# Swapping side chains on a nanobody against a HigA family antidote

The target was an addiction module antidote protein of the HigA family, from Burkholderiales.

Target sequence: MTPMHNPPHPGAVLSDWLEGLDGITITAFAAHLGVTRATLSRILNGHASITPDIAIRLEEALGASREMWCGMQMAYDLWIAAQKPRKRIEPLARPATAVKKEDTTGA

Starting nanobody, numbered sequentially along the chain: QVQLQESGGGLVQAGGSLRLSCAASGSISSKDPRGWYRQAPGKQREFVAISFRGTLLYAGSVKGRFTISRDNAKNTVYLQMNSLEPEDTAVYYCNVLANFVFYWGQGTQVTVSA

The two are predicted to dock like this:
């Protein structure tokens, strides 16, 4: 079984993609998205999440779907959360399937 | 669970081409994002290409040289790598984002000699 690897912060993917868009600065792209440069910079450096609002703006601007951005962010967040020390939570007893085989009444 | 197997890596001279394949199995949908990442010695794993719902994304360093494609009937994603440079030397990993989990293959080595 291959070891799981820490997923990249989606801001790193966005940063790498923007490097392929010649001539656009962080300031110009932030203005285009309608957010502050500080907000965008924190996302690109991995210090802030891509929120659903940002994901919608990125879809409109770049074409990659909001579901992709949000999914990548959730995968990152889940991995980070799973690395913290955790107390085990016992599973609740699950009910049997909704239908049981009926016993024949011989009794 | 999702299982991924890369193939197609090897040694190639600069200017050459390689085609990587990644077969996927398990609980995945044709609508799940598929991608390629790479890791050179001493560097962090970096994004190469993503295919999702007809949208193709490429890292700036490979745009115009690499092409991601997929065959949904075979649950396989490909990376066509042309005009290879020594800087492309790395272990290449395919991935699937499914059910909010990044699944990774074991990787395939690509070595580009001068």
């Amino acid at each position: 079984m291959t070891p799981m690897h820490n997923p990249p912060h989606p801001g790193a993917v966005l940063s790498d993609w923007l490097e392929g868009l010649d001539g656009i600065t962080i300031t110009a792209f932030a203005a285009h998205l309608g957010v502050t440069r500080a907000t965008l910079s924190r996302i690109l450096n991995g210090h802030a999440s891509i929120t659903p609002d940002i994901a919608i703006r990125l879809e409109e601007a770049l074409g990659a779907s909001r579901e992709m951005w949000c999914g990548m962010q959730m995968a990152y967040d889940l991995w980070i959360a799973a690395q913290k020390p955790r107390k085990r939570i016992e599973p609740l007893a699950r009910p049997a399937t909704a239908v049981k085989k009926e016993d024949t009444t011989g009794a | 669970q999702v299982q991924l197997q890369e193939s197609g890596g090897g040694l190639v001279q600069a200017g050459g081409s390689l085609r990587l394949s990644c077969a996927a199995s398990g609980s995945i949908s044709s609508k799940d994002p598929r991608g390629w990442y790479r890791q050179a010695p001493g560097k962090q794993r970096e994004f190469v290409a993503i295919s999702f719902r007809g949208t193709l994304l490429y890292a700036g360093s490979v745009k115009g040289r690499f092409t991601i494609s997929r065959d949904n009937a075979k649950n396989t994603v490909y990376l066509q790598m042309n005009s290879l440079e020594p800087e492309d030397t790395a272990v290449y990993y395919c991935n699937v984002l499914a059910n909010f989990v990044f699944y990774w293959g074991q990787g395939t080595q690509v070595t580009v000699s001068a």

All structures and outcomes here were predicted by computer, and none was tested experimentally.

## 1. Phe52His + Leu57Met

Both swaps lay in the nanobody's CDR2. Phe52 had rested against target Ser65, Glu67 and Met68, and Leu57 against target Trp17, Ala64 and Met68.

Together they were predicted to be very helpful, and this mutant became the template. His52 hydrogen-bonded to target Ser65 while staying on Met68, and Met57 packed against target Trp17, Met68 and Trp69. Nearby, binder Arg53 formed a salt bridge with target Glu67, binder Pro33 reached Met68, and binder Thr55 reached Trp17. A polar partner for the serine and a flexible chain for the hydrophobic patch both made chemical sense, but neither swap could be credited alone.

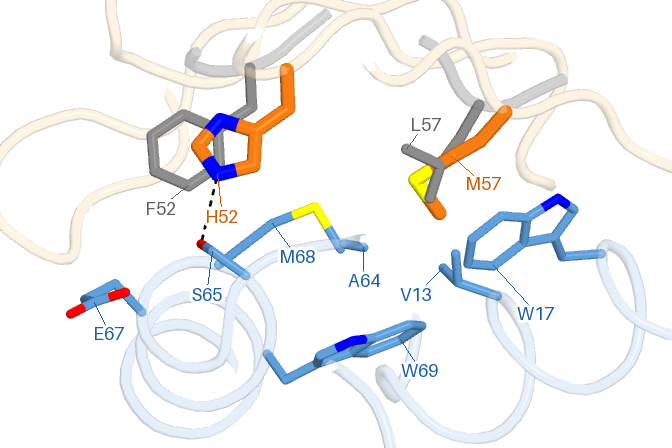
Phe52His + Leu57Met near target Trp17, Ser65 and Met68, with old side chains gray, new ones orange and target residues blue. Throughout, dashed lines are the polar contacts of just the one model drawn; some don't hold up in repeat predictions, and the text doesn't count them.

## 2. Ala59Leu + Val101Ile

Ala59 in CDR2 had only grazed target Asp16, while Val101 in CDR3 had packed against target Met4.

The pair was predicted to be harmful, so the template stayed. Leu59 pressed against Asp16, but Ile101 found no stable partner, and binder Trp104 also left Met4. Placing a greasy side chain beside a carboxylate may have cost something, as may the loss of Met4.

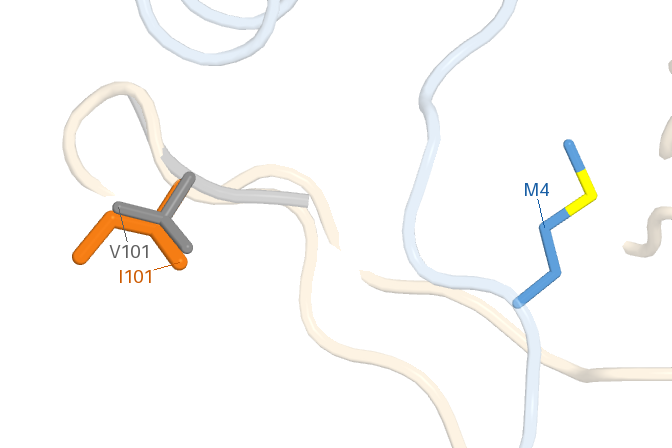
Val101Ile beside target Met4.

## 3. Phe102His

Phe102 in CDR3 had touched target Pro7, Met72 and Ala75.

Histidine was predicted to be helpful here and joined Met57 and His52 in the template. It retained only Pro7, and binder Trp104 lost target Met4 and Pro8, although binder His52 gained packing on target Ser65. These contacts did not readily explain the improvement. Perhaps a smaller, more polar ring suited the site.

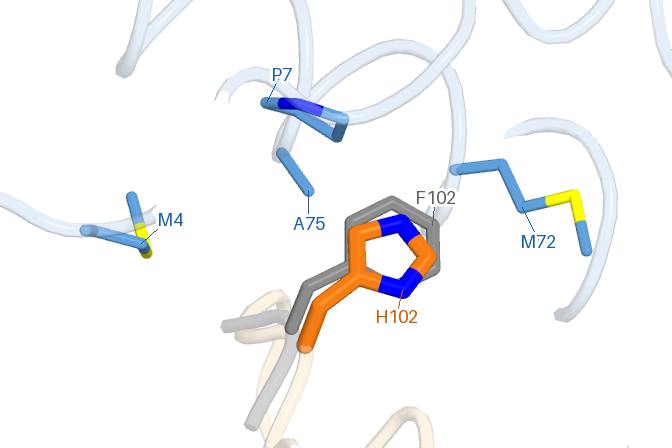
Phe102His with target Met4, Pro7, Met72 and Ala75.

## 4. Met57Tyr

In the template, CDR2's Met57 lay against target Trp17 and Met68.

The swap was predicted to be severely harmful and was dropped. The nanobody could no longer be placed reliably on the target. Since leucine and methionine had both fitted, a broad, rigid ring with a hydroxyl was probably more than this spot could accommodate.

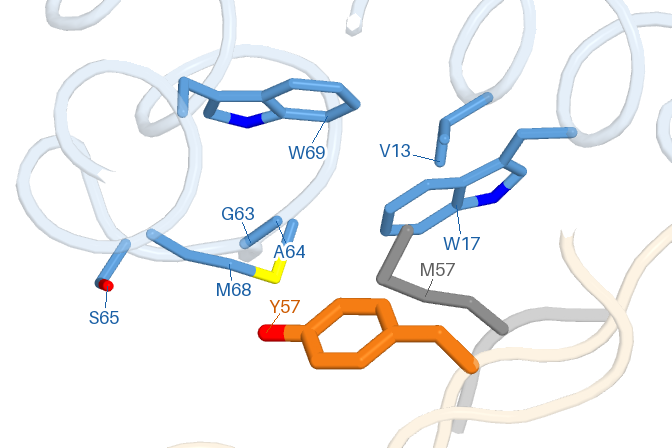
Met57Tyr among target residues including Trp17, Met68 and Trp69.

## 5. Pro33Phe

Pro33 in CDR1 had packed against target Met68.

Phenylalanine was predicted to be very harmful, leaving the template unchanged. The ring touched both Met68 and Glu67 of the target, but binder Arg53 lost its salt bridge to Glu67. Binder His52 also lost its packing on Ser65, and binder Thr55 shifted from Trp17 to Ala64. The added bulk seemed to disturb neighbouring CDR2, and losing proline's backbone restraint may have contributed.

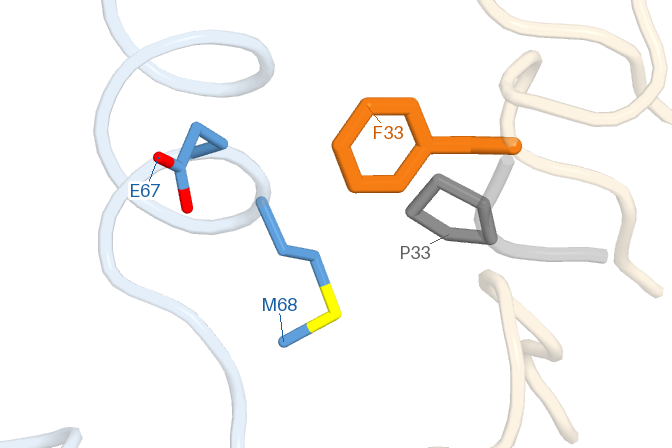
Pro33Phe next to target Glu67 and Met68.

## 6. Leu97Pro + Val101Ile

Both positions belonged to CDR3. Leu97 had covered Gly71 and Met72 on a target helix, whereas Val101 by then had no persistent target contact.

This mutant was predicted to be strongly harmful and was set aside. Neither new residue held on to the target. Binder Phe100 left target Gly71, and binder Phe47 left target Asp16. Binder His102 exchanged target Pro7 for a hydrogen bond to the Gly71 backbone. Proline, which is short and lacks a backbone NH, plausibly reshaped the loop, though Ile101 could have shared the blame.

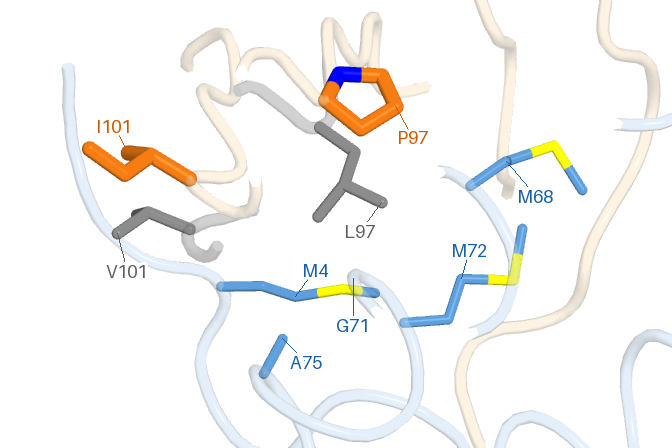
Leu97Pro + Val101Ile with target residues including Met4, Gly71 and Met72.

## 7. Tyr58Trp

Tyr58 in CDR2 had made only glancing contact with target Asp16 and Trp17.

The prediction marked this swap as harmful, and tyrosine was kept. Tryptophan remained just as marginal to the interface, so the contacts offered no explanation.

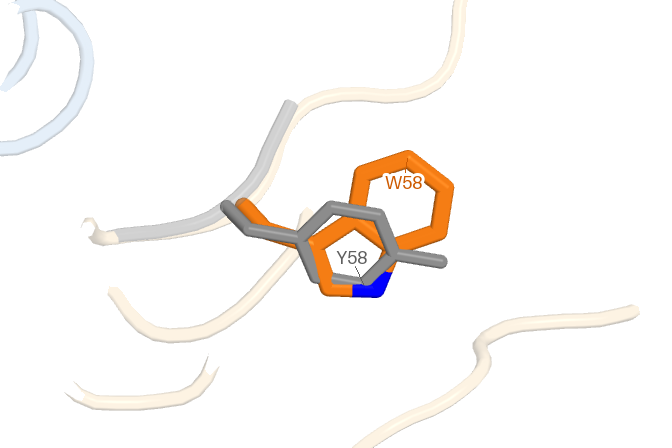
Tyr58Trp, with no target residue near enough to be drawn.

## 8. Thr55Asn

Thr55 in CDR2 had leaned on the ring of target Trp17.

Asparagine was predicted to be harmful and was not adopted. It gave up Trp17 and hydrogen-bonded to the backbone of target Leu62. A polar group must shed water to form such a bond, so the gain may not have repaid the lost packing.

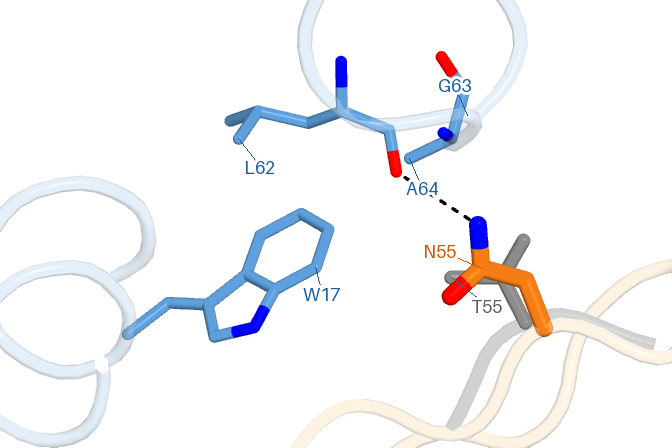
Thr55Asn near target Trp17, Leu62, Gly63 and Ala64.

## 9. Thr55Ser

This swap removed the methyl group of binder Thr55, the template residue touching target Trp17.

It was predicted to be harmful, so threonine stayed. Ser55 hydrogen-bonded to the backbone of target Gly63, and binder Met57 picked up target Ala64, but position 55 again lost Trp17. Taken with the asparagine mutant, this suggested that threonine's small nonpolar surface mattered.

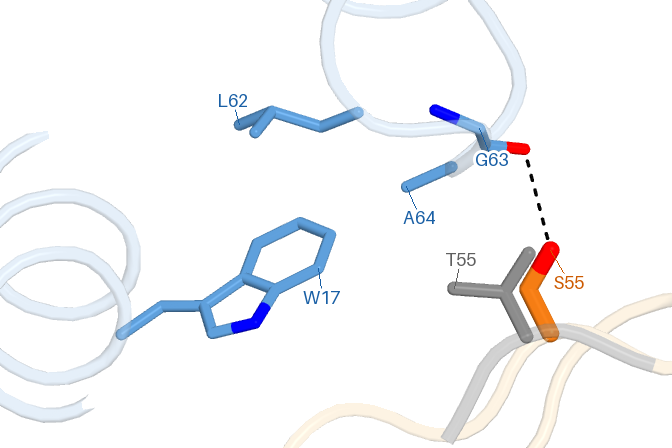
Thr55Ser near target Trp17, Leu62, Gly63 and Ala64.

## 10. His52Leu + Thr55Ser

Within CDR2, His52 had hydrogen-bonded to target Ser65 and packed on Ser65 and Met68, while Thr55 had touched target Trp17.

The combination was predicted to be extremely harmful and was discarded. No trustworthy bound arrangement emerged. Because Ser55 alone had cost less, Leu52 probably added to the damage. Its side chain could not hydrogen-bond to Ser65, and it also lacked the ring of the original phenylalanine.

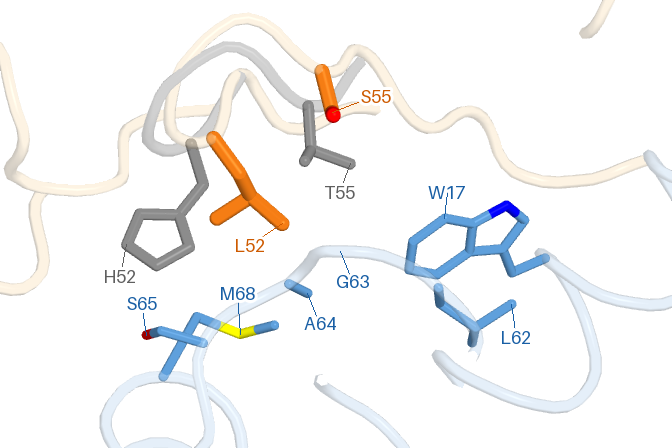
His52Leu + Thr55Ser with target residues including Trp17, Ser65 and Met68.

## 11. Ile50Leu + Thr55Asn

Ile50 in CDR2 had just brushed target Val13 and Met72, and Thr55 had rested on target Trp17.

These swaps were predicted to be very harmful, and neither was retained. Leu50 still only brushed the same residues, while Asn55 traded Trp17 for a hydrogen bond to the target Gly63 backbone. Binder His52 lost packing on Ser65, though binder Trp104 regained Pro8. The setback exceeded that of Asn55 alone, hinting that isoleucine's branched shape helped support CDR2.

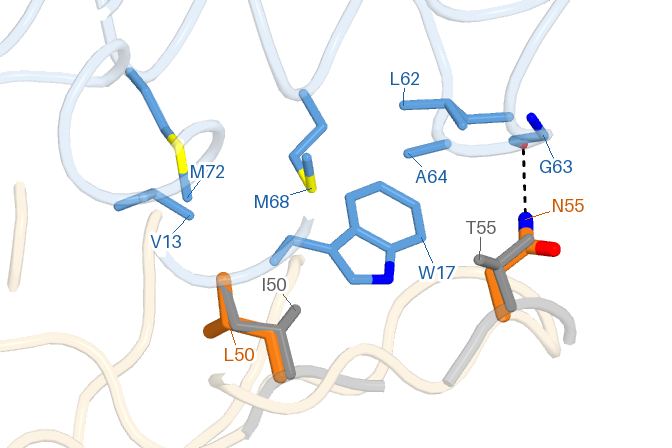
Ile50Leu + Thr55Asn with target residues including Val13, Trp17, Gly63 and Met72.

## 12. His102Ile

CDR3's His102 had packed against target Pro7.

The swap was predicted to be harmful, and histidine remained. Ile102 touched target Ala75 in place of Pro7. Both phenylalanine and histidine had reached that proline, so a flat ring may have suited it better than a branched aliphatic chain.

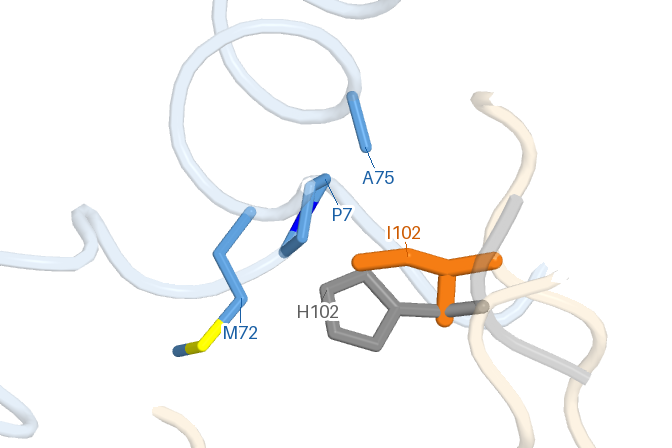
His102Ile with target Pro7, Met72 and Ala75.

## 13. Leu56Val

Leu56 in CDR2 had scarcely reached target Trp17.

Shortening it was predicted to be harmful, and the template stood. Val56 made no lasting target contact, and the packing of binder His52 on Ser65 and of binder Thr55 on Trp17 disappeared. Leucine may have acted indirectly, by holding its neighbours in position.

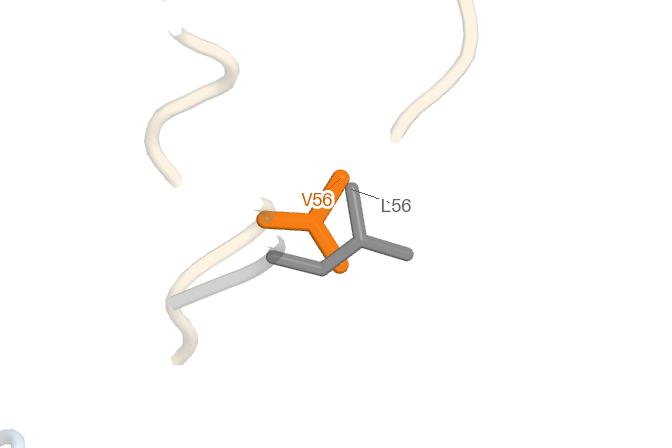
Leu56Val, with no target residue close enough to appear.

## 14. Arg53Lys + Leu97Ala

Arg53 in CDR2 had formed the salt bridge with target Glu67, and Leu97 in CDR3 had packed on target Gly71 and Met72.

This pair was predicted to be highly harmful and was rejected. The modelled complex became too uncertain for contacts to be read. Lysine kept the charge but lacked arginine's reach and forked head, while alanine removed most of a hydrophobic side chain. Either could have been responsible.

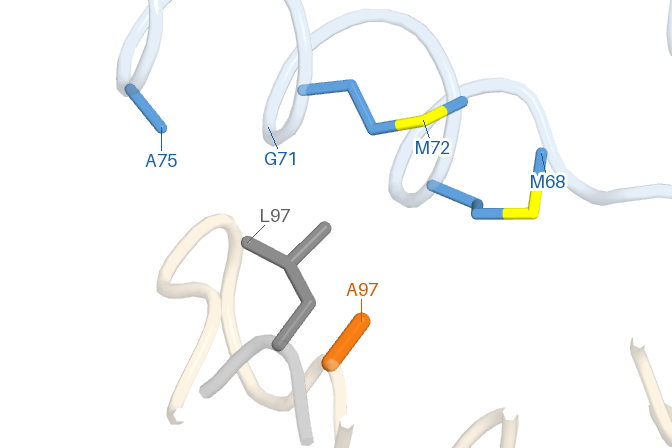
Leu97Ala facing target Met68, Gly71, Met72 and Ala75.

## 15. Phe100Tyr

Phe100 in CDR3 had lain across target Gly71 and Met74.

Tyrosine was predicted to be harmless but no real improvement, so the template kept phenylalanine. Tyr100 made the same contacts, and binder Gln39 gained a hydrogen bond to target His5. Glycine leaves an open patch on a helix, which either ring could apparently cover.

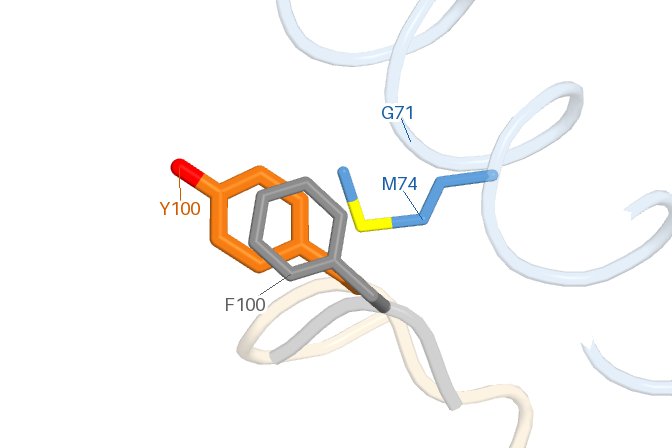
Phe100Tyr over target Gly71 and Met74.

## 16. Pro33Phe + Phe100Val

Pro33 in CDR1 had touched target Met68, and Phe100 in CDR3 had covered target Gly71 and Met74.

The mutant was predicted to be very harmful and was not carried forward. Phe33 again met target Glu67 and Met68, and binder His52 again lost packing on Ser65. Val100 kept Met74 but exchanged Gly71 for target Leu78. Since Phe33 alone had caused a large setback, valine's own effect remained unclear.

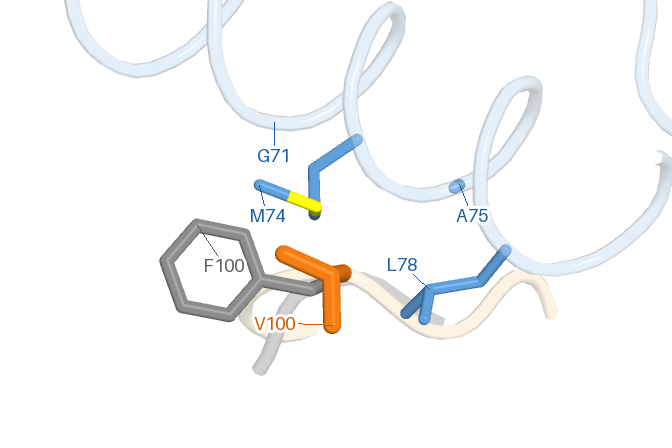
Phe100Val with target Gly71, Met74, Ala75 and Leu78.

## 17. His52Glu

His52 in CDR2 had hydrogen-bonded to target Ser65 and packed against Ser65 and Met68.

Glutamate was predicted to be helpful and entered the template. It hydrogen-bonded to both the side chain and the backbone of Ser65 while still touching Met68, and binder Thr55 and Met57 both gained target Ala64. A carboxylate can accept hydrogen bonds from a hydroxyl and a backbone NH at once, which probably explained its advantage.

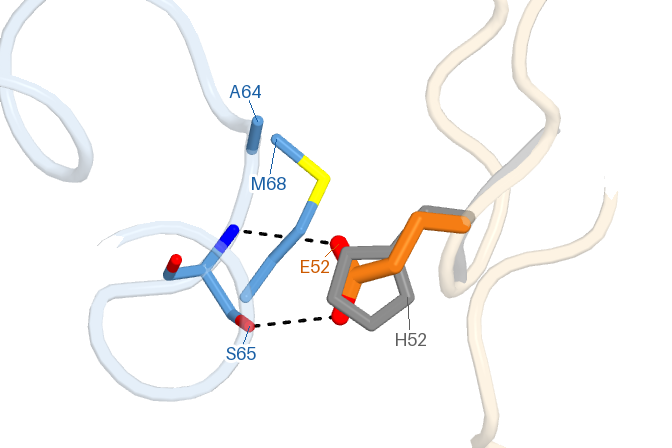
His52Glu with target Ala64, Ser65 and Met68.

## What the predictions favored

The best design carried Phe52Glu + Leu57Met + Phe102His. It was predicted to be a large improvement on the starting nanobody, with a confidently modelled interface.

Final sequence: QVQLQESGGGLVQAGGSLRLSCAASGSISSKDPRGWYRQAPGKQREFVAISERGTLMYAGSVKGRFTISRDNAKNTVYLQMNSLEPEDTAVYYCNVLANFVHYWGQGTQVTVSA

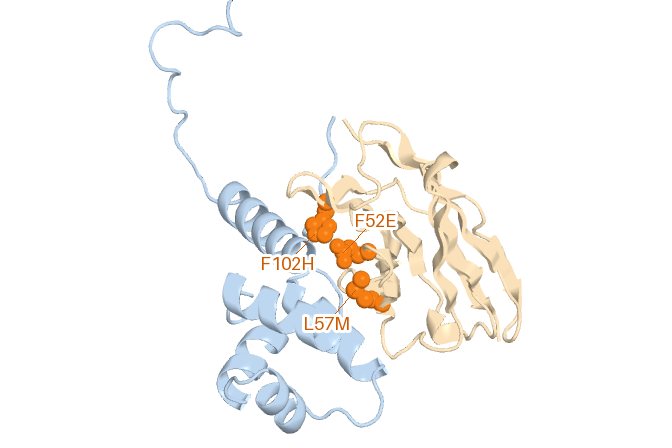
The whole final complex, with the target pale blue, the nanobody pale orange and side chains that differ from the start shown as orange spheres.

In CDR2, the predictions favored a hydrogen-bond acceptor at position 52 for target Ser65, with glutamate the best tried. They favored a flexible hydrophobic chain at 57 against target Trp17 and Met68, and threonine at 55, which in the final model combined Trp17 packing with a hydrogen bond to the Gly63 backbone. Binder Arg53 paired with target Glu67, although it was never swapped alone.

In CDR3, the favored pattern was phenylalanine or tyrosine at 100 over target Gly71 and Met74, and histidine at 102 against target Pro7. Binder Leu97 covered target Gly71 and Met72, and both mutants that replaced it, each with another swap, fared much worse. Framework contacts went untested, including binder Phe47 on target Val13, Asp16 and Trp17, and binder Tyr37 and Trp104 on target Pro8.

The predictions argued against bulky rings at binder positions 33 and 57, and against giving up Trp17 packing at 55 for a hydrogen bond. They also favored leaving binder Leu56, Tyr58 and probably Ile50 alone, even though these hardly met the target.